# Nanobody replacements against a Vibrio HTH psq-type domain-containing protein

Target sequence: MLQKRTSGRPASDDKTIFAVYDQAKTYTNVSVAKQNGISLSTVSRFKRIVKNDPDRFQEYMTKEEYAVLKYKKDIKGK

Starting nanobody, numbered sequentially along the chain: QVQLVESGGGLVQAGGSLRLSCAASESIDSFGYMGWFRQAPGPEREFVATIRLKGGIEYYRNSVKGRFTISRDNAKNTVYLQMNNMKPEDTAVYYCAAIPPGKKQRLSDVAYWGQGTQVTVSS

Predicted starting complex, target first:
């Protein structure tokens, strides 16, 4: 579990990371990269961050979305 | 049937501001996204801004970022678009849109449209 930030800003905002993941459901990674002014590899990385840590982004998900990602994460390993 | 009613359109001079409202006939919490698309003379409606109703994430067309702000009032089942520093290229019919849960943000995913409100920006 990530500790709440008490100083400094993380490399990227959780809201921004989730927004990129969410847009990529609709648009190509290339389009999402252009729209957000980020690299294609950053789009891929943000998508992995959300998929690998659904608890971190739970406030932006419906109960159904969270359950699906949590289940997929759990069966992939650990 | 869901009804979406837009208001707040009109004529504004370049650099001016307008605020659009879109009232839904049912709770907006029942949708995945709400927002606006617009149509100038030309082929298709273009995305302007949406809000993901779970968590309040806002999405903007690049050309309106920093000038337009989408917001909501769940108690009134209403979504607002504050349009500041308006430019002639913002002239269009603005359509309120609602997208059901489990859908994506494509034009084809919009299940409900308002009737449209004309916004005209004069130089």
């Amino acid at each position: 579990m990530l500790q709440k930030r008490t100083s400094g800003r993380p490399a990227s905002d959780d809201k921004t990371i989730f927004a990129v993941y969410d847009q990529a459901k609709t648009y190509t990674n290339v389009s999402v990269a252009k729209q957000n002014g980020i690299s294609l590899s950053t789009v891929s990385r943000f998508k992995r961050i959300v998929k690998n840590d659904p608890d971190r982004f739970q406030e932006y998900m419906t109960k159904e979305e969270y359950a699906v990602l949590k289940y997929k994460k759990d069966i992939k390993g650990k | 049937q869901v009804q979406l009613v837009e208001s707040g359109g009109g004529l504004v001079q370049a650099g001016g501001s307008l605020r659009l409202s879109c009232a839904a006939s049912e709770s907006i919490d029942s949708f995945g996204y709400m927002g606006w698309f617009r149509q100038a003379p030309g082929p298709e409606r273009e995305f302007v801004a949406t809000i993901r109703l779970k968590g309040g994430i806002e999405y903007y067309r690049n050309s309106v970022k920093g000038r337009f702000t989408i917001s909501r009032d769940n108690a009134k089942n209403t979504v607002y678009l504050q349009m500041n520093n308006m430019k002639p290229e913002d002239t269009a019919v603005y359509y309120c849109a609602a997208i059901p849960p489990g859908k994506k943000q494509r034009l084809s995913d919009v299940a409900y449209w308002g009737q449209g409100t004309q916004v005209t920006v004069s130089s």

All structures here are computer models, and every effect on binding is predicted from them rather than measured.

## G55D+Y59T+R106H

The mutant G55D+Y59T+R106H ranks far worse than the starting design, which remains the parent. In the parent, CDR2 residue Y59 lies against target A19, D22 and Q23 and hydrogen-bonds to D22, while R106 in CDR3 rests on target T26. The mutant has no reliable pose. Shortening both side chains probably costs contact, and D55 brings an acid near target E59, but these effects cannot be separated.

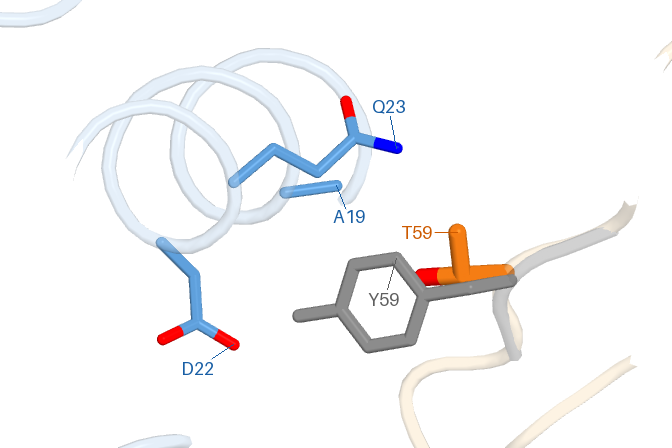
Y59T, with the mutant laid onto the parent's pose, beside target A19, D22 and Q23 (old side chain gray, new orange, target blue). Only one of the repeated predictions is pictured each time, with dashes for its possible hydrogen bonds; some don't hold up in repeat predictions, and the text doesn't count them.

## Y33A+K54R

With Y33A+K54R, predicted affinity decreases sharply, and the parent stays. Alanine removes the hydroxyl through which CDR1 residue Y33 bonds to target D22. Arginine keeps the charge of K54, which touches target M61 from CDR2. The lost bond is the likelier culprit, though the model cannot place this mutant with confidence.

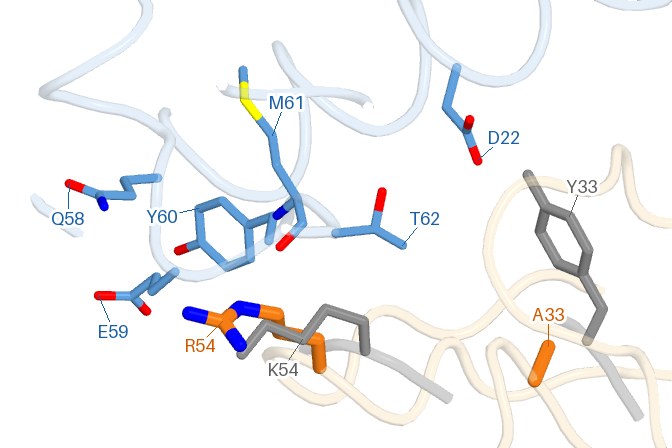
Y33A and K54R with target D22, E59, Y60 and M61.

## Q105Y

Q105Y is predicted to improve binding and becomes the parent. The glutamine in CDR3 only grazes target D22, T26 and Y27, whereas the tyrosine settles against Y27. Binder R52 also fits closer to target D22. The gain belongs to this one replacement, plausibly because a ring covers an aromatic neighbor better than a flexible amide does.

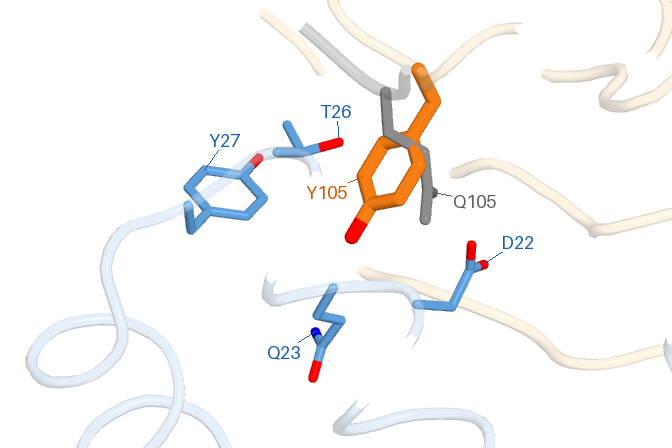
Q105Y beside target D22, Q23, T26 and Y27.

## R52N+R106Q

R52N+R106Q is far less likely to bind, by the model, and is dropped. In the parent, R52 of CDR2 forms salt bridges with target D22 and E65, hydrogen-bonds to the Y60 backbone and leans on F18. Asparagine has neither the charge nor the reach for this. That could explain the absence of a convincing pose, although the nanobody also gives up R106, which sits on target T26.

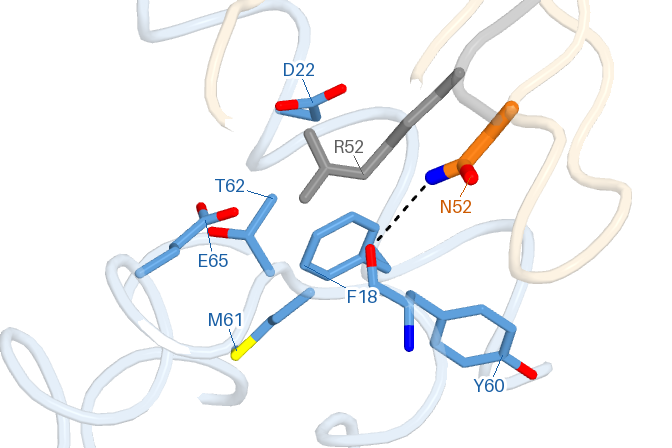
R52N among target F18, D22, Y60 and E65.

## Y59F+K103G+K104G

Predicted affinity increases with Y59F+K103G+K104G, and all three replacements carry forward. Without the hydroxyl, binder residue 59 loses its bond to target D22 and moves from A19 and D22 toward Y27 and Q35, still touching Q23.

In CDR3, K103 has no steady contact to lose, but K104 gives up its packing on target K25 and T26 and its bond to the K25 backbone. Binder R106 now bonds to that backbone instead, and Y33 packs against target D22. Removing positive charge near target K25 may help, as may the ring's new seat.

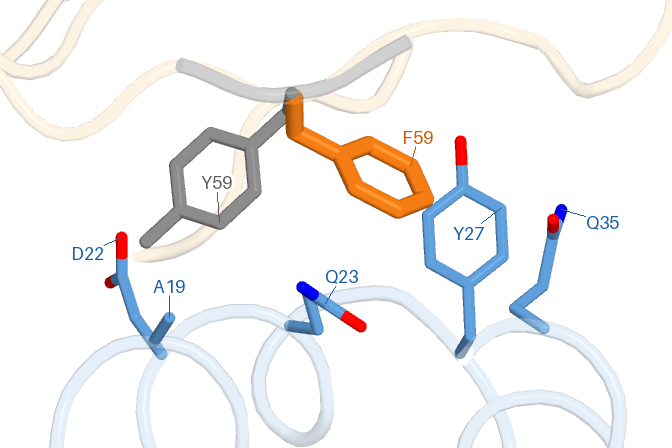
Y59F with target A19, D22, Q23, Y27 and Q35.

## Y33L+G56P

The mutant Y33L+G56P is predicted to bind much more weakly and is set aside. Leucine cannot hydrogen-bond and hardly reaches target D22. Binder R52 loses its packing on D22, K54 its contact with target E59, and R106 its bond to the target K25 backbone. New bonds form from the backbone of P56 in CDR2 to target K15 and from binder Y105 to D22, but apparently do not compensate.

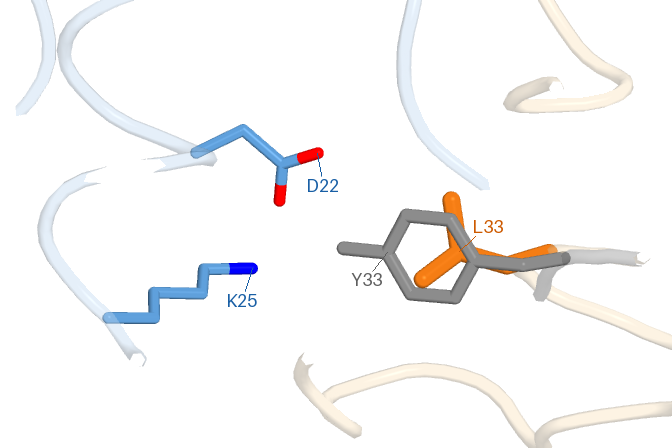
Y33L near target D22 and K25.

## Y33I+P101D+R106N

Y33I+P101D+R106N also ranks far below the parent, which is kept. No dependable pose emerges, and each replacement is suspect. Isoleucine offers target D22 no polar partner. Aspartate puts a negative charge where P101 of CDR3 meets target T62 and E65. Asparagine is probably too short to bond to the target K25 backbone as R106 does.

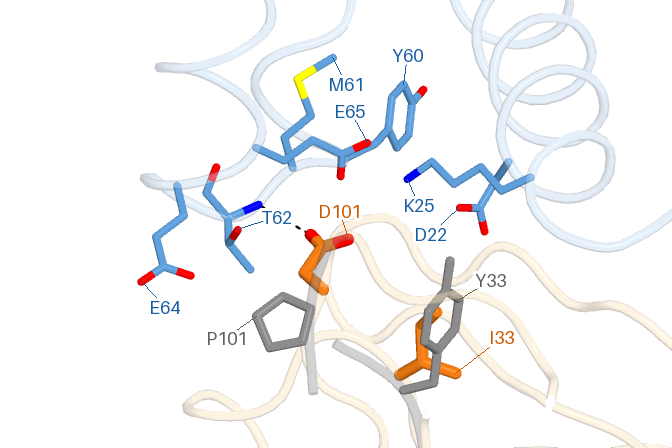
Y33I and P101D with target D22, T62, E64 and E65.

## F59W+G103D+G104E

The model predicts that F59W+G103D+G104E severely impairs binding, so the parent stands. Acids near target K25 might seem attractive, but the mutant finds no trustworthy pose. Tryptophan may be too bulky for F59's place among target Q23, Y27 and Q35, or CDR3 may depend on the flexibility of its glycines.

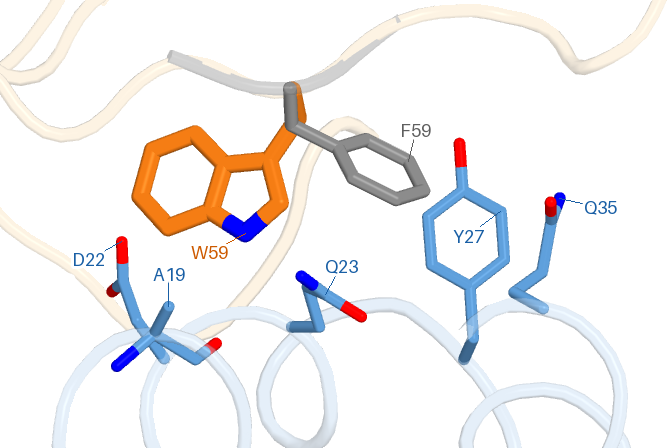
F59W, with the mutant laid onto the parent's pose, beside target Q23, Y27 and Q35.

## Y33K+P100R

Y33K+P100R ranks better and takes over as the parent. Lysine turns the hydrogen bond to target D22 into a salt bridge, though it also comes near the like charge of target K25. Binder residue 100, in CDR3, has no steady contact as either proline or arginine.

Elsewhere, binder P101 gains contact with target E64, and Y105 bonds to D22 and touches Q23, while binder K54 leaves target E59. The salt bridge is the obvious explanation, but R100 could contribute through loop shape or overall charge.

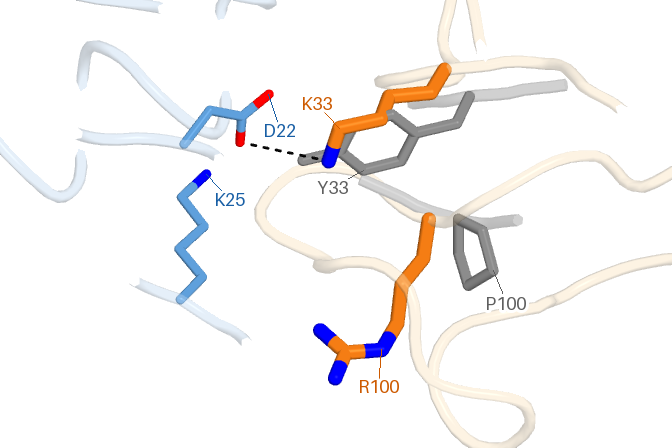
Y33K and P100R with target D22 and K25.

## F31N+G32S+K33H

Predicted affinity decreases steeply for F31N+G32S+K33H, a CDR1 mutant that goes no further. The model gives no firm pose. Binder F31 and G32 only skim the target around T62, so suspicion falls mainly on histidine, which is shorter than lysine and mostly uncharged, a poor substitute in the salt bridge to target D22.

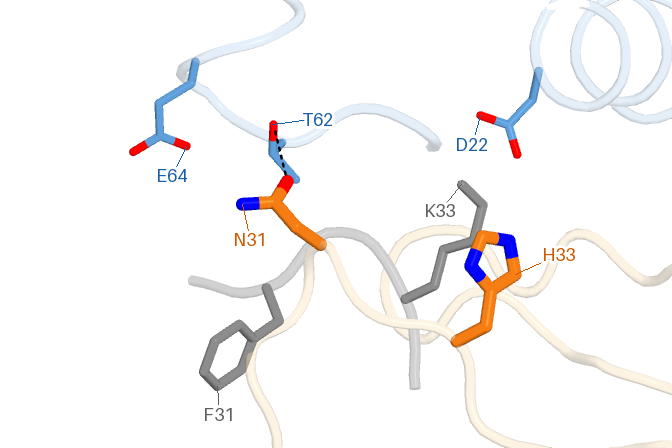
K33H and F31N with target D22, T62 and E64.

## F31L

F31L leaves predicted binding essentially unchanged, and the parent is retained. Either side chain merely brushes target T62, consistent with a peripheral position. Binder K33 is no longer close to target K25, but this brings no evident benefit.

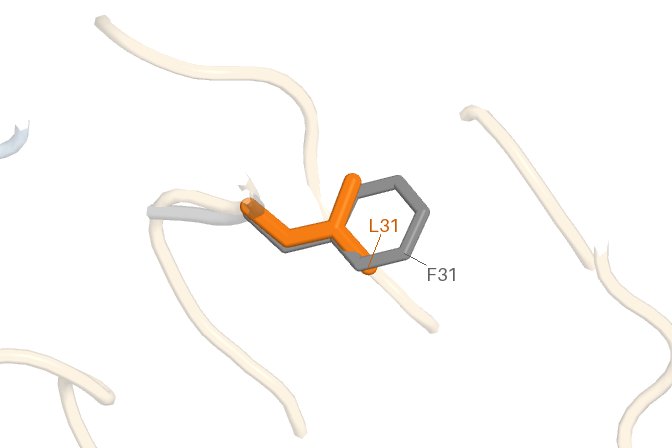
F31L, with no target residue close enough to draw.

## F59Y+Y105T

F59Y+Y105T is predicted to bind more weakly and is not kept. Binder Y59 returns to target A19 and D22, regaining its hydrogen bond but leaving Y27 and Q35. T105 keeps the backbone bond to target T26 and adds a side-chain bond there, but loses tyrosine's bond to D22 and its packing on Q23, T26 and Y27. Both positions thus let go of target Y27, which may matter more than the bonds gained.

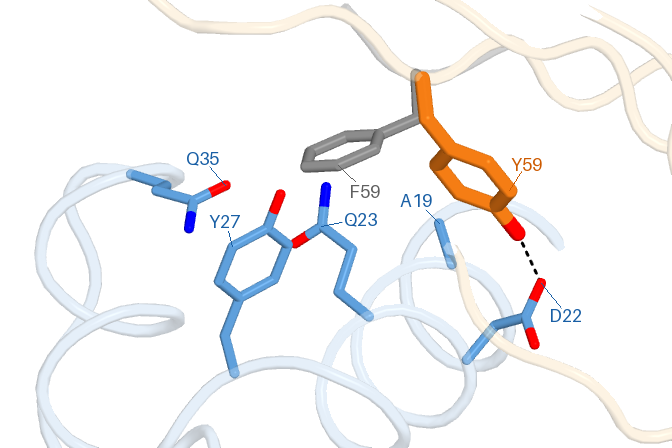
F59Y among target A19, D22, Q23, Y27 and Q35.

## G103S+G104D+Y105R

By the model, G103S+G104D+Y105R is much less likely to bind, and the parent holds. Binder S103 and D104 make no lasting contact. R105 still touches target Y27 but loses the bonds to D22 and T26, and binder R52 no longer packs on D22. Contact with Y27 is evidently not sufficient; replacing the glycines may also reshape CDR3.

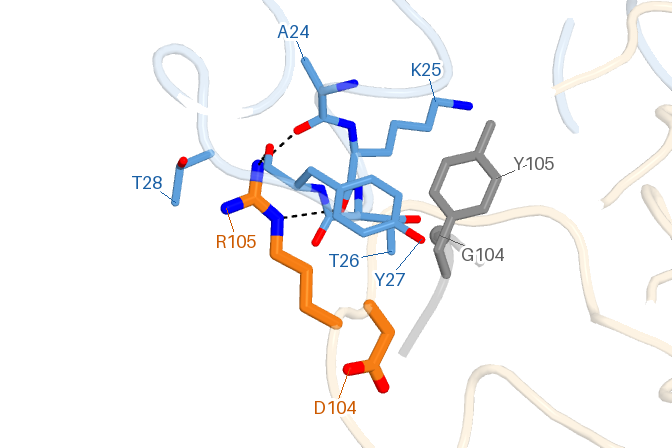
Y105R and G104D, with the parent laid onto the new pose, near target K25, T26 and Y27.

## S30A

The mutant S30A ranks about level with the parent and is not adopted. This CDR1 position lies at the fringe, near target T62, with either side chain. The bond from binder Y105 to target D22 disappears without a clear penalty, suggesting that it contributes little.

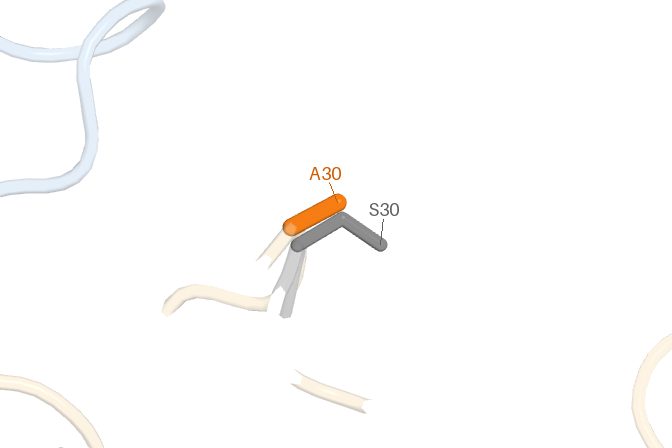
S30A, with no target residue within drawing range.

## G32A+Y105L

G32A+Y105L is predicted to bind more tightly, making it the new parent. Leucine gives up the bond to target D22 and the contact with Q23, but keeps the packing on T26 and Y27 and the backbone bond to T26. Position 105 therefore seems not to need an aromatic ring. Binder A32, like the glycine, scarcely touches target T62 and E65, though it might steady CDR1.

Binder P101 gains contact with target E65 and K33 moves clear of target K25, but both shifts have appeared without benefit before. The contacts do not fully explain the improvement.

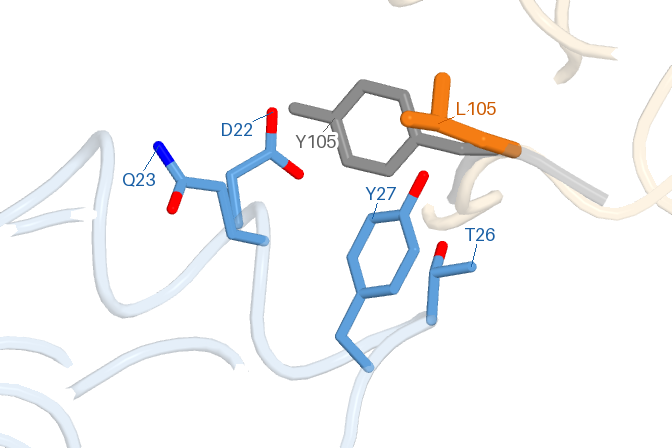
Y105L beside target D22, Q23, T26 and Y27.

## A32S+F59P

A32S+F59P brings a large decrease in predicted affinity and is discarded. Binder S32 stays as marginal as alanine, while P59 loses all of the ring's contact with target Q23, Y27 and Q35. Binder I57 also leaves target Y60, and R106 loses its bond to the target K25 backbone. Proline is the likelier cause, since it removes the ring and could distort the CDR2 strand.

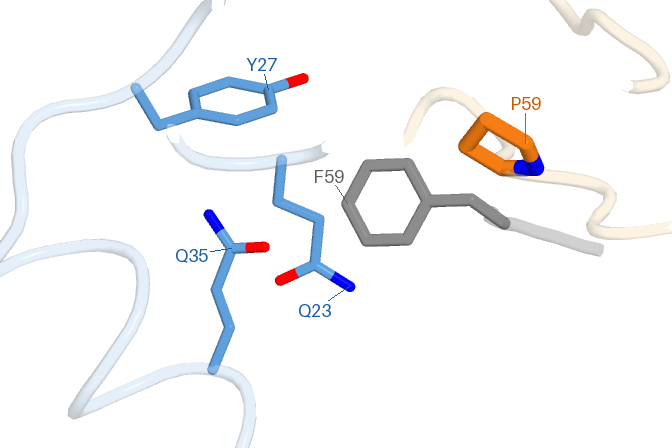
F59P with target Q23, Y27 and Q35.

## K33Y+F59Y

Restoring the original tyrosines with K33Y+F59Y ranks worse, so the parent remains. Both hydrogen-bond to target D22, but the salt bridge from binder residue 33 is gone, and residue 59 again withdraws from target Y27 and Q35. This supports K33 and F59 as a pair without telling us which matters more.

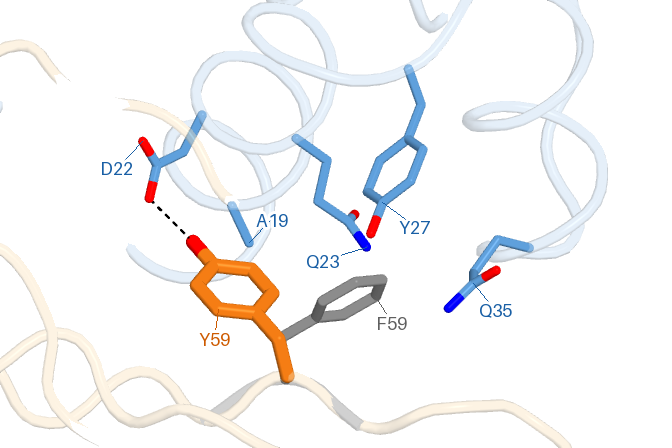
F59Y near target A19, D22, Q23, Y27 and Q35.

## The final design

The best design is the one reached with G32A+Y105L. It differs from the start by G32A+Y33K+Y59F+P100R+K103G+K104G+Q105L, ranks far better, and has a confidently modelled interface.

Final sequence: QVQLVESGGGLVQAGGSLRLSCAASESIDSFAKMGWFRQAPGPEREFVATIRLKGGIEFYRNSVKGRFTISRDNAKNTVYLQMNNMKPEDTAVYYCAAIRPGGGLRLSDVAYWGQGTQVTVSS

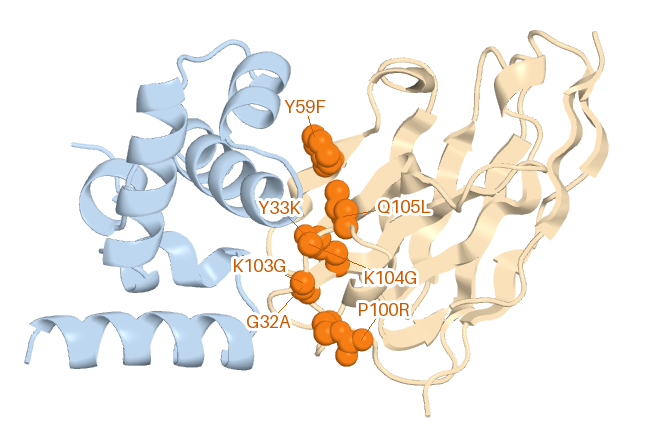
The final complex, with the target pale blue, the nanobody pale orange and the side chains that differ from the start as orange spheres.

## What this target wants from a binder

The predictions favor long, positively charged side chains at target D22. Binder K33 and R52 both pair with it, and R52 also reaches target E65 and the Y60 backbone. Tyrosine is workable at position 33, but every mutant with a shorter residue there ranks far worse.

Around target Y27, the predictions favor nonpolar packing: phenylalanine at binder position 59, and leucine or tyrosine at 105. Extra hydrogen bonds to target D22 from these positions show no clear benefit. Binder R106 holds the backbone of target K25 and T26, while G103 and G104 may give the loop the freedom it needs. Binder K54 and I57 cover target M61, Y60 and F18, and P101 and G102 meet target E65. Binder positions 30 and 31 tolerate conservative replacements.

The predictions argue against shortening binder R52 or R106, placing threonine, proline or tryptophan at 59, and adding acids at 55, 101, 103 or 104. Each of these appears only alongside other replacements, so the individual warnings remain inferences.